# Mutating a nanobody against a bacterial transcriptional regulator

An asparagine sits near the end of a helix in the target, a transcriptional regulator from Pseudomonadota, offering an amide that can both donate and accept hydrogen bonds. The binder is a nanobody, numbered here sequentially along its chain, as is the target.

Target sequence: MGIIKKETNVTPTFSEKPTPEEVKAARINAGLTQVQAAARFGYSLRNWQAKEDAGSNGRSLSIGEYELLLLMGNSHPTLVATHRVVTKLTNK

Starting nanobody: EVKLVESGGGLVQPGGSLRLSCAASGSISGFLFMGWYRQTPGKQRDLVADIYGSGYKKYGDSVKGRFTISRDNTKNTVYLQMNSLKPEDTAVYYCYGLTGSRQKYWGQGTQVTVSS

Computed backbone of the complex, before any changes:
Amino acid sequence: MGIIKKETNVTPTFSEKPTPEEVKAARINAGLTQVQAAARFGYSLRNWQAKEDAGSNGRSLSIGEYELLLLMGNSHPTLVATHRVVTKLTNK
Amino acid sequence: EVKLVESGGGLVQPGGSLRLSCAASGSISGFLFMGWYRQTPGKQRDLVADIYGSGYKKYGDSVKGRFTISRDNTKNTVYLQMNSLKPEDTAVYYCYGLTGSRQKYWGQGTQVTVSS
């Protein structure tokens, strides 16, 4: 069923979810506050804070969410992301 | 694949200043943060300072206000300006970093000695 495109990169970038420390570092690298990150990823602030907490309530981001966070901070190991350009010119 | 090389360590009198440099063998854009740890014999490495890709900086409590971390992406180098040095700042200073690919890199270390 279907044609597999050449090197669509179906190999996972990571085999394990990030640690709370890695989530925190990636968020700060992206220039996001916890409030901003929670909003961007669809979490409450409290739930986001738990993802950065190594305590008993910690629950990490999924691998895919971690990859998106790395892309937002321009630190993904193999991919880059750019905003789709939707502007009219004529500056000045 | 990236190699970190520290320089700028040495002997200095109390109250003096030193500037450490950490040169990367490649682009530092892949690092989430880079920074400095220090270690005295028989102790764990203690955080001195971190600088993130966003420019956010974090300092250990004992050096806050005296040390300043900075980064030059064009030279792939991270700096630590150490002012008002005290004998307790004597340690081996290690450059380190964490990449987005979740790899940690450590430099060889450079000795800083603050002696009366």

Every structure below, and every gain, loss or tie, comes from computation rather than measurement.

The asparagine is the target's N29. In the starting model, the nanobody's CDR1 and CDR2 gather around it and the neighboring A25, A26 and I28, while CDR3 reaches the target's E22 and nearby loops. Each variant is built on the running best and compared with it.

## S54G

Predicted affinity falls sharply with S54G in CDR2. The serine hydrogen bonds to the backbone of the target's I28 and packs against N29, whereas the glycine variant has no reliable pose. Losing the hydroxyl and loosening the loop may both contribute.

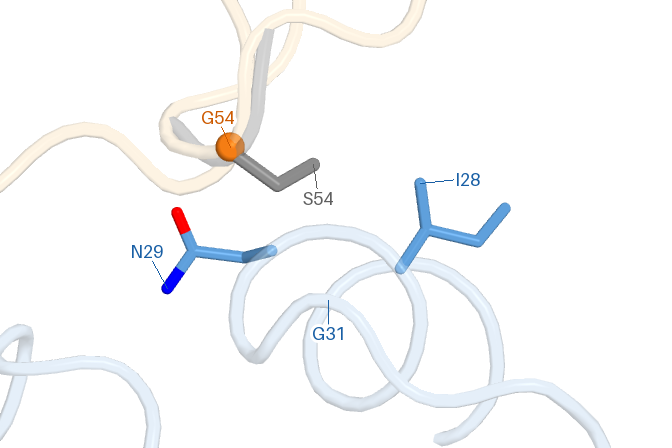
S54G near the target's I28, N29 and G31, with the old side chain in gray, the new in orange and target residues in blue. Dashes in these pictures mark polar contacts in a single prediction; only those that persist from model to model count as bonds in the text.

## G53Y

G53Y, also in CDR2, gives a poorer predicted binder. Tyrosine keeps the backbone hydrogen bond to the target's N29 and adds packing and hydrogen bonding with N74. However, the binder's S54 shifts its bonding from I28 to N29, and S101 leaves the target's P77. Accommodating the ring apparently costs more than it returns.

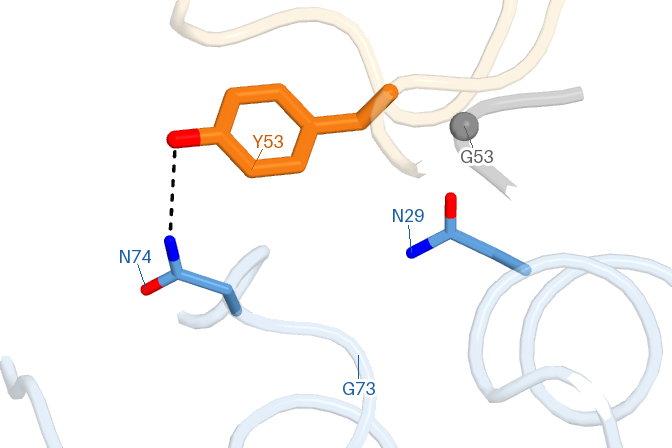
G53Y with the target's N29, G73 and N74.

## L32M

Predicted affinity rises with L32M in CDR1. Leucine packs against the target's A25, A26 and N29; methionine keeps these contacts and also reaches L70. Its longer, unbranched side chain probably extends farther into this hydrophobic patch. L32M joins the running best.

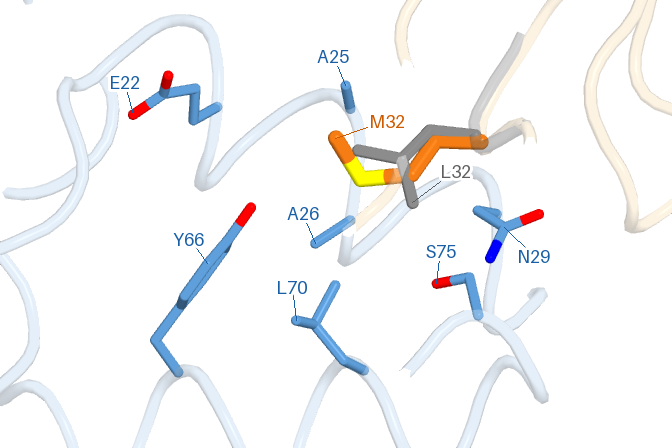
L32M among the target's E22, A25, A26, N29, Y66, L70 and S75.

## G100P

G100P in CDR3 is computed to be strongly unfavorable. The glycine backbone hydrogen bonds to the target's Y66, but with proline the complex cannot be modelled with confidence. Proline lacks an amide hydrogen and restricts the backbone, either of which could disrupt this loop.

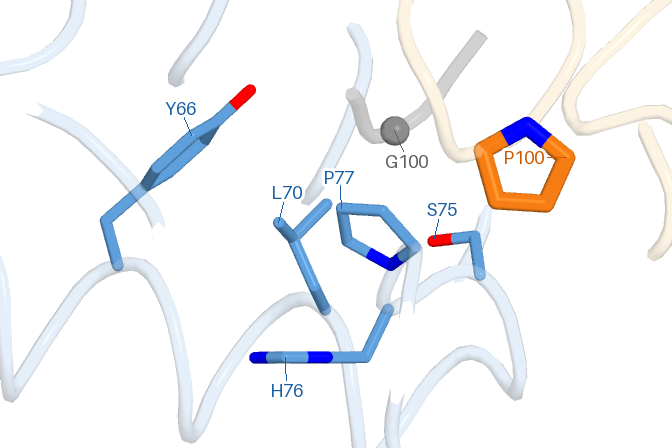
G100P with the target's Y66, L70, S75, H76 and P77.

## G53S

The CDR2 variant G53S underperforms badly in silico. Serine retains the backbone hydrogen bond to the target's N29 and adds a side-chain bond to it. Elsewhere, the binder's S54 loses its backbone-to-backbone bond with N29, and G100 its bond to Y66. Since even a small side chain hurts, the loop may need a shape that glycine adopts most easily.

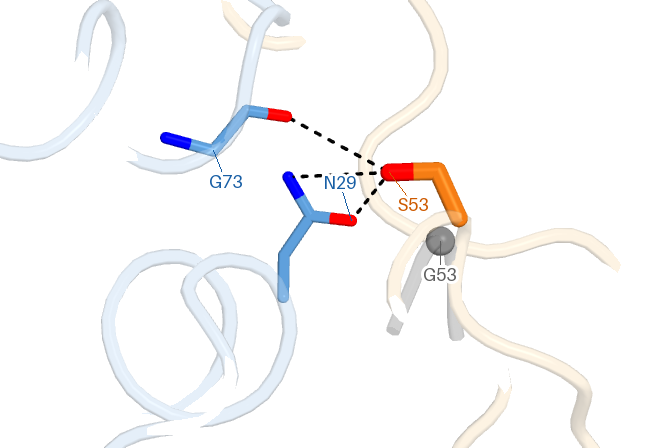
G53S beside the target's N29 and G73.

## Y96W

Predicted affinity is essentially unchanged by Y96W in CDR3. Neither aromatic residue makes a consistent target contact at this stage, and the binder's G100 loses its hydrogen bond to the target's Y66 without evident cost. The running best keeps tyrosine.

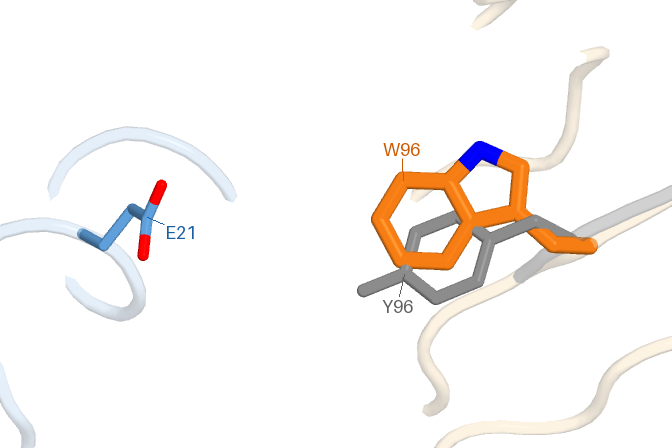
Y96W near the target's E21.

## M32Y + R102K

M32Y + R102K, spanning CDR1 and CDR3, is a far poorer predicted binder. No dependable pose emerges. M32 had fitted against the target's A25, A26, N29 and L70, while R102 had packed on F14, E22 and Y66, formed a salt bridge with E22 and hydrogen bonded to the E16 and K17 backbone.

Tyrosine may be too bulky, and lysine keeps the charge but lacks arginine's broad array of donors. Either mutation could be responsible.

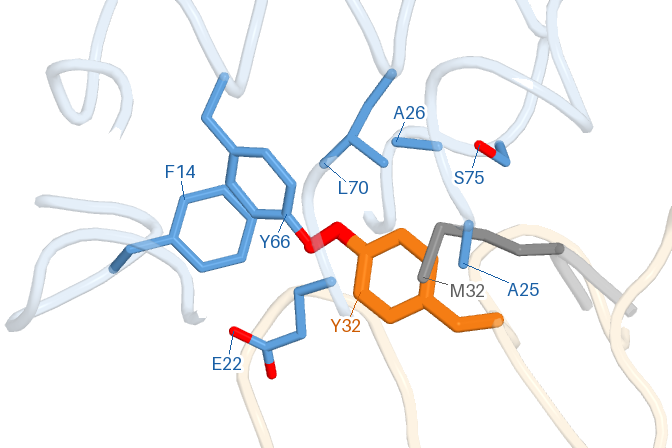
M32Y with the target's F14, E22, A25, A26, Y66, L70 and S75.

## G53F

With G53F in CDR2, predicted affinity decreases steeply. Glycine's backbone had bonded to the target's N29, and the phenylalanine variant has no trustworthy pose. Tyrosine's hydrogen bond to N74 may explain its milder penalty, but all these replacements suggest that the position is best left without a side chain.

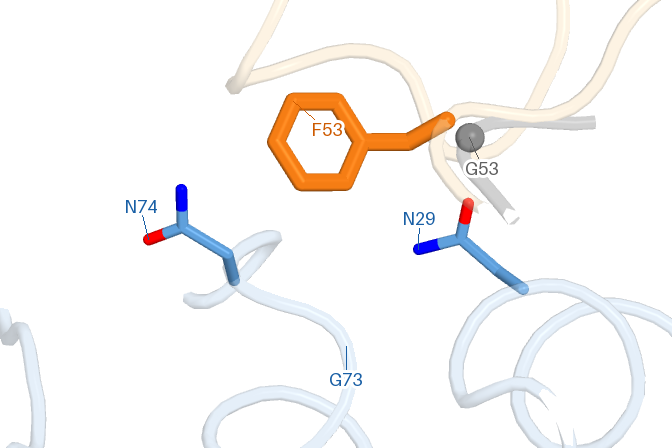
G53F with the target's N29, G73 and N74.

## G100R

G100R in CDR3 is computed to be neutral. Arginine trades the backbone bond to the target's Y66 for packing on S75, H76 and P77. The binder's M32 gains a backbone bond to N29 and contact with S75, and F33 reaches E21. Meanwhile, M32 and Y52 stop packing on N29, and S54 loses its backbone bond there. The changes seem to cancel, and glycine stays.

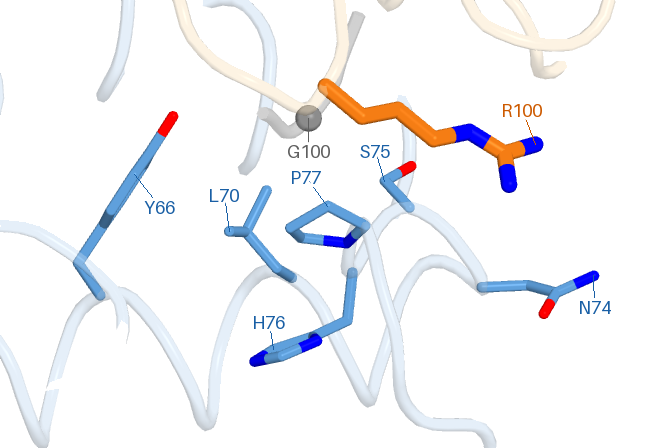
G100R with the target's Y66, L70, N74, S75, H76 and P77.

## G30A

Predicted affinity holds steady with G30A in CDR1. Both residues merely graze the target's S75, so the added methyl group has little to engage. The mutation is not kept.

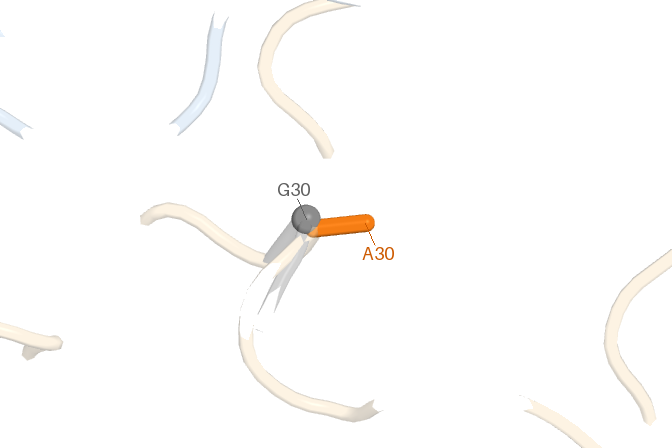
G30A, with no target residue near enough to be drawn.

## F33R + Y52D

Combining F33R in CDR1 with Y52D in CDR2 makes predicted affinity fall dramatically. F33 had rested on the target's A25, and Y52 on A25, I28 and N29; the variant cannot be placed reliably. Charged groups are probably a poor cover for this largely nonpolar helix face, although the mutations' effects cannot be separated.

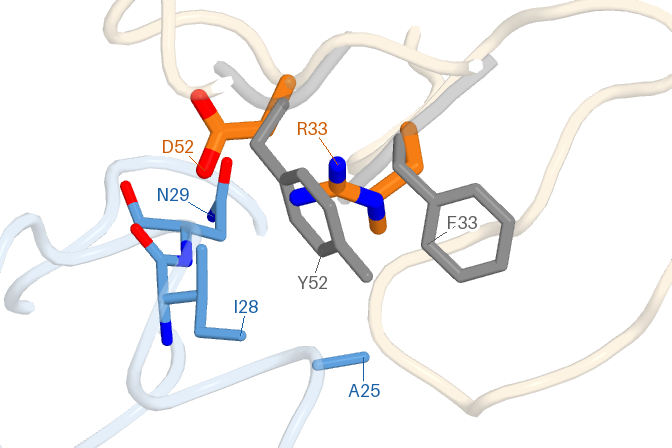
F33R + Y52D laid onto the earlier design's pose, with the target's A25, I28 and N29.

## K58L + G100M

K58L + G100M, in CDR2 and CDR3 respectively, outperforms the running best in silico. K58, which lay near the target's like-charged K24 in the starting model, has no stable contact by now; leucine lightly brushes K24 and I28. M100 exchanges glycine's bond to Y66 for packing on S75 and P77.

The binder's M32 and S54 gain backbone bonds to N29, and F33 meets E21, while M32 and Y52 lose packing on N29 and S54 loses its bond to I28. Removing a positive charge and covering the proline are both plausible benefits, but neither is tested alone. Both mutations are carried forward.

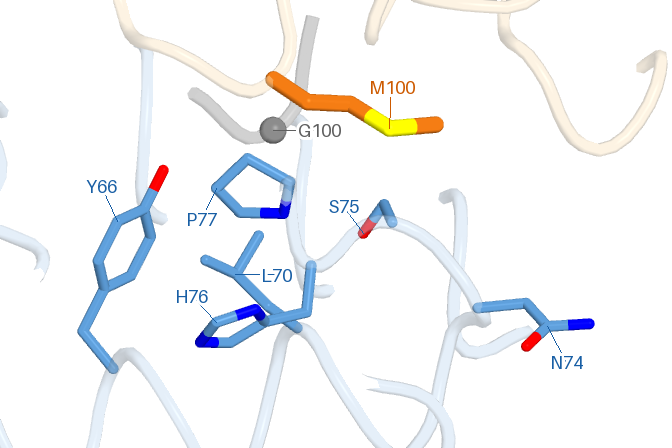
G100M with the target's Y66, L70, N74, S75, H76 and P77.

## L58I

L58I in CDR2 makes no appreciable difference to predicted affinity. Isoleucine, like leucine, only skims the target's K24 and I28, so branching seems unimportant at this edge of the interface. Leucine remains.

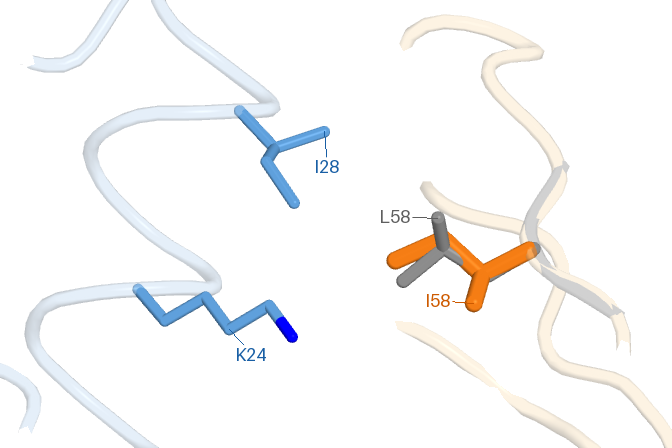
L58I near the target's K24 and I28.

## Y56F

The CDR2 variant Y56F performs on a par with the running best in silico. Both rings pack against the target's I28, suggesting that the hydroxyl contributes little. Tyrosine is retained.

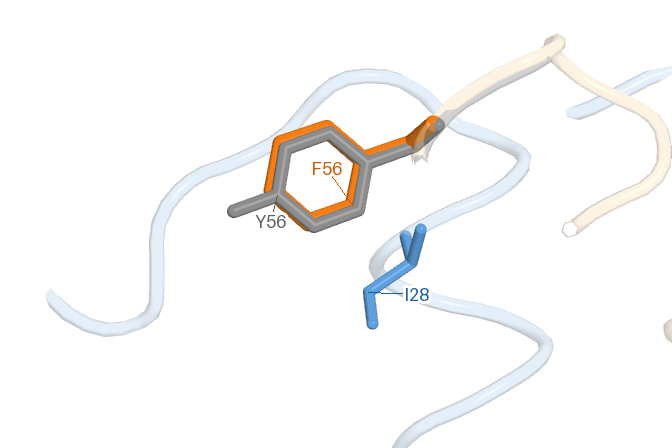
Y56F against the target's I28.

## L98I

L98I in CDR3 is computed to be highly unfavorable. Leucine packs on the target's E22, whereas isoleucine packs on E21. The binder also loses the Y96 hydrogen bond and K104 salt bridge to E21, both present in the running best. Branching closer to the backbone may displace these polar partners: the swap tolerated at position 58 is costly here.

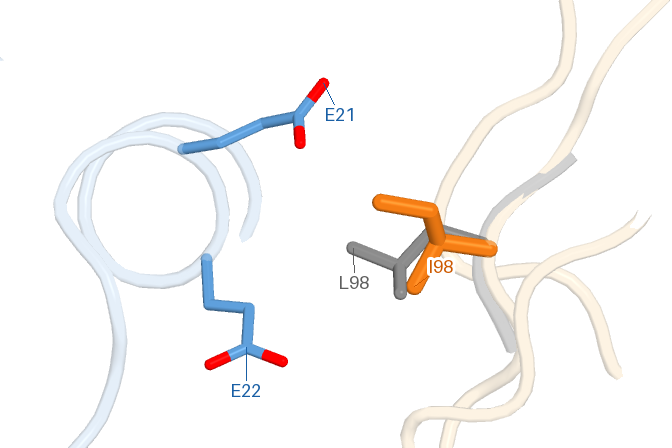
L98I beside the target's E21 and E22.

## M32F

Predicted affinity drops markedly with M32F in CDR1. Methionine packs on the target's A25, A26 and L70 and bonds to N29 through its backbone, while phenylalanine leaves the pose uncertain. The patch seems to suit a flexible hydrophobic chain better than a rigid ring.

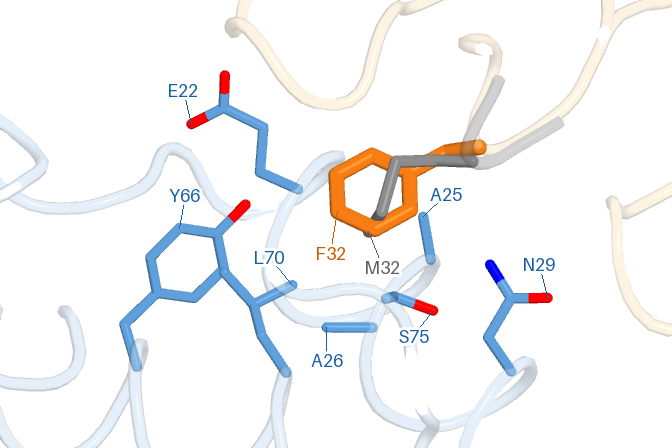
M32F among the target's E22, A25, A26, N29, Y66, L70 and S75.

## S54H + R102F

S54H + R102F, in CDR2 and CDR3, underperforms by a wide margin in silico. No convincing pose is found. Histidine may crowd the target's N29, where serine had packed and made a backbone bond. Phenylalanine cannot reproduce arginine's salt bridge to E22 or its bonds to the E16 and K17 backbone. How the loss divides between them is unknown.

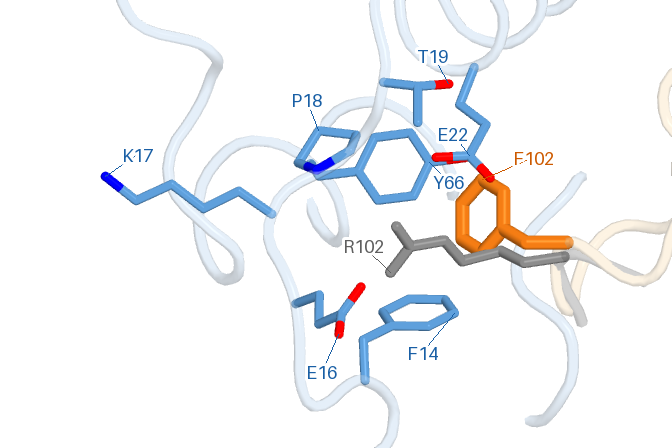
R102F laid onto the earlier design's pose, with the target's F14, E16, K17, P18, T19, E22 and Y66.

## S54N

S54N in CDR2 yields a better predicted binder. Asparagine preserves serine's packing and backbone bond with the target's N29, and its side chain adds hydrogen bonds to the backbone of I28 and N29. The binder's Y52 also regains its packing on N29. The amide probably has the reach to satisfy exposed backbone groups at the helix end. S54N enters the running best.

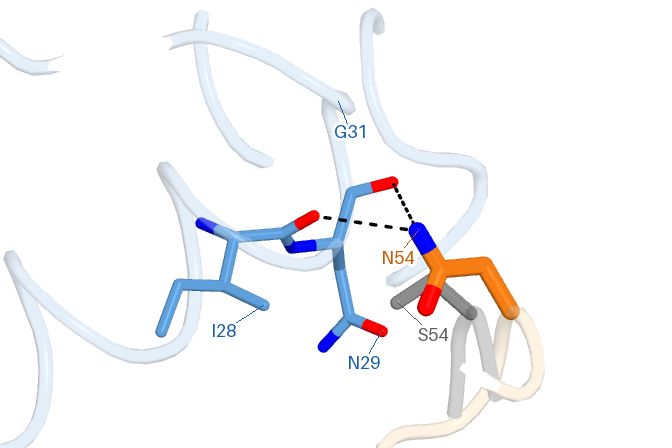
S54N with the target's I28, N29 and G31.

## Y52E + L58V

Predicted affinity decreases greatly with Y52E + L58V in CDR2. The nanobody adopts a different pose. Where tyrosine covered the target's A25, I28 and N29, glutamate retains only the I28 packing and forms salt bridges with K24 and R27. Position 58 moves from the fringe of K24 and I28 to Q34. The salt bridges apparently cannot compensate for the original fit, though neither mutation can be blamed alone.

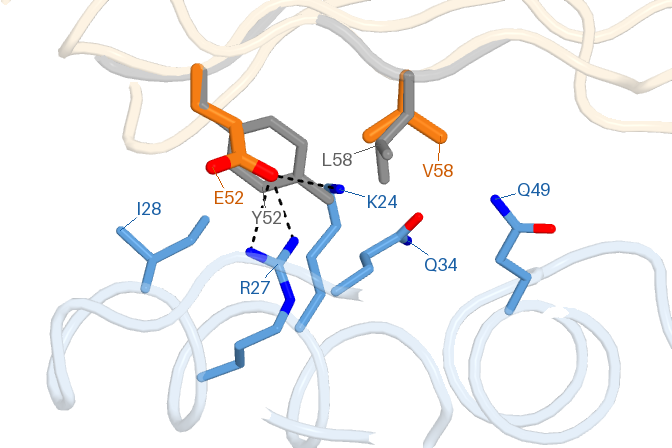
Y52E + L58V, with the old binder laid onto the new pose and the target's K24, R27, I28, Q34 and Q49 drawn.

## The resulting nanobody

The best design overall carries L32M + S54N + K58L + G100M. It is a far better predicted binder than the starting nanobody, and its interface is modelled with confidence.

Final sequence: EVKLVESGGGLVQPGGSLRLSCAASGSISGFMFMGWYRQTPGKQRDLVADIYGNGYKLYGDSVKGRFTISRDNTKNTVYLQMNSLKPEDTAVYYCYGLTMSRQKYWGQGTQVTVSS

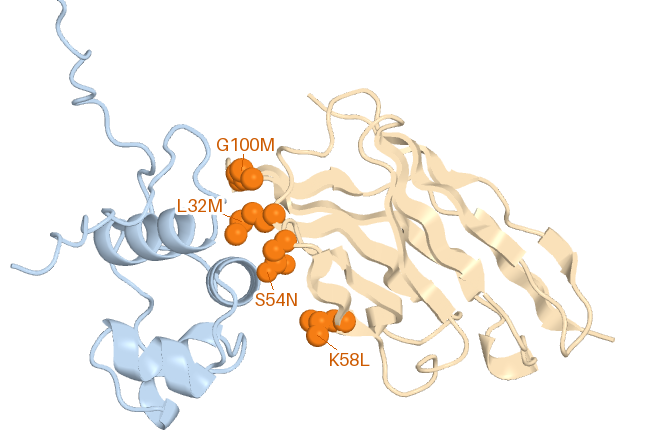
The final complex, with the target in pale blue, the binder in pale orange and side chains that differ from the start as orange spheres.

## What this target wants from a binder

Around the target's I28 and N29, the predictions favor close hydrogen bonding, with glycine at binder position 53 and asparagine at 54. Along the helix they favor nonpolar cover: flexible M32 reaching past A25 and A26 to L70, and aromatic rings at 33, 52 and 56.

At the target's acidic E21 and E22, the favored arrangement has the binder's L98 packing against both, Y96 and K104 engaging E21, and R102 linking E22 to the E16 and K17 backbone. R102, F33 and Y52 are changed only in double mutants, so their individual importance is inferred from contacts. Hydrophobic residues at binder positions 58 and 100 are favored as a pair.

The predictions argue against side chains at binder position 53, glycine at 54, rings at 32, isoleucine at 98, proline at 100 and, more tentatively, charges at 33 and 52. An added contact appears most useful when the surrounding ones survive it.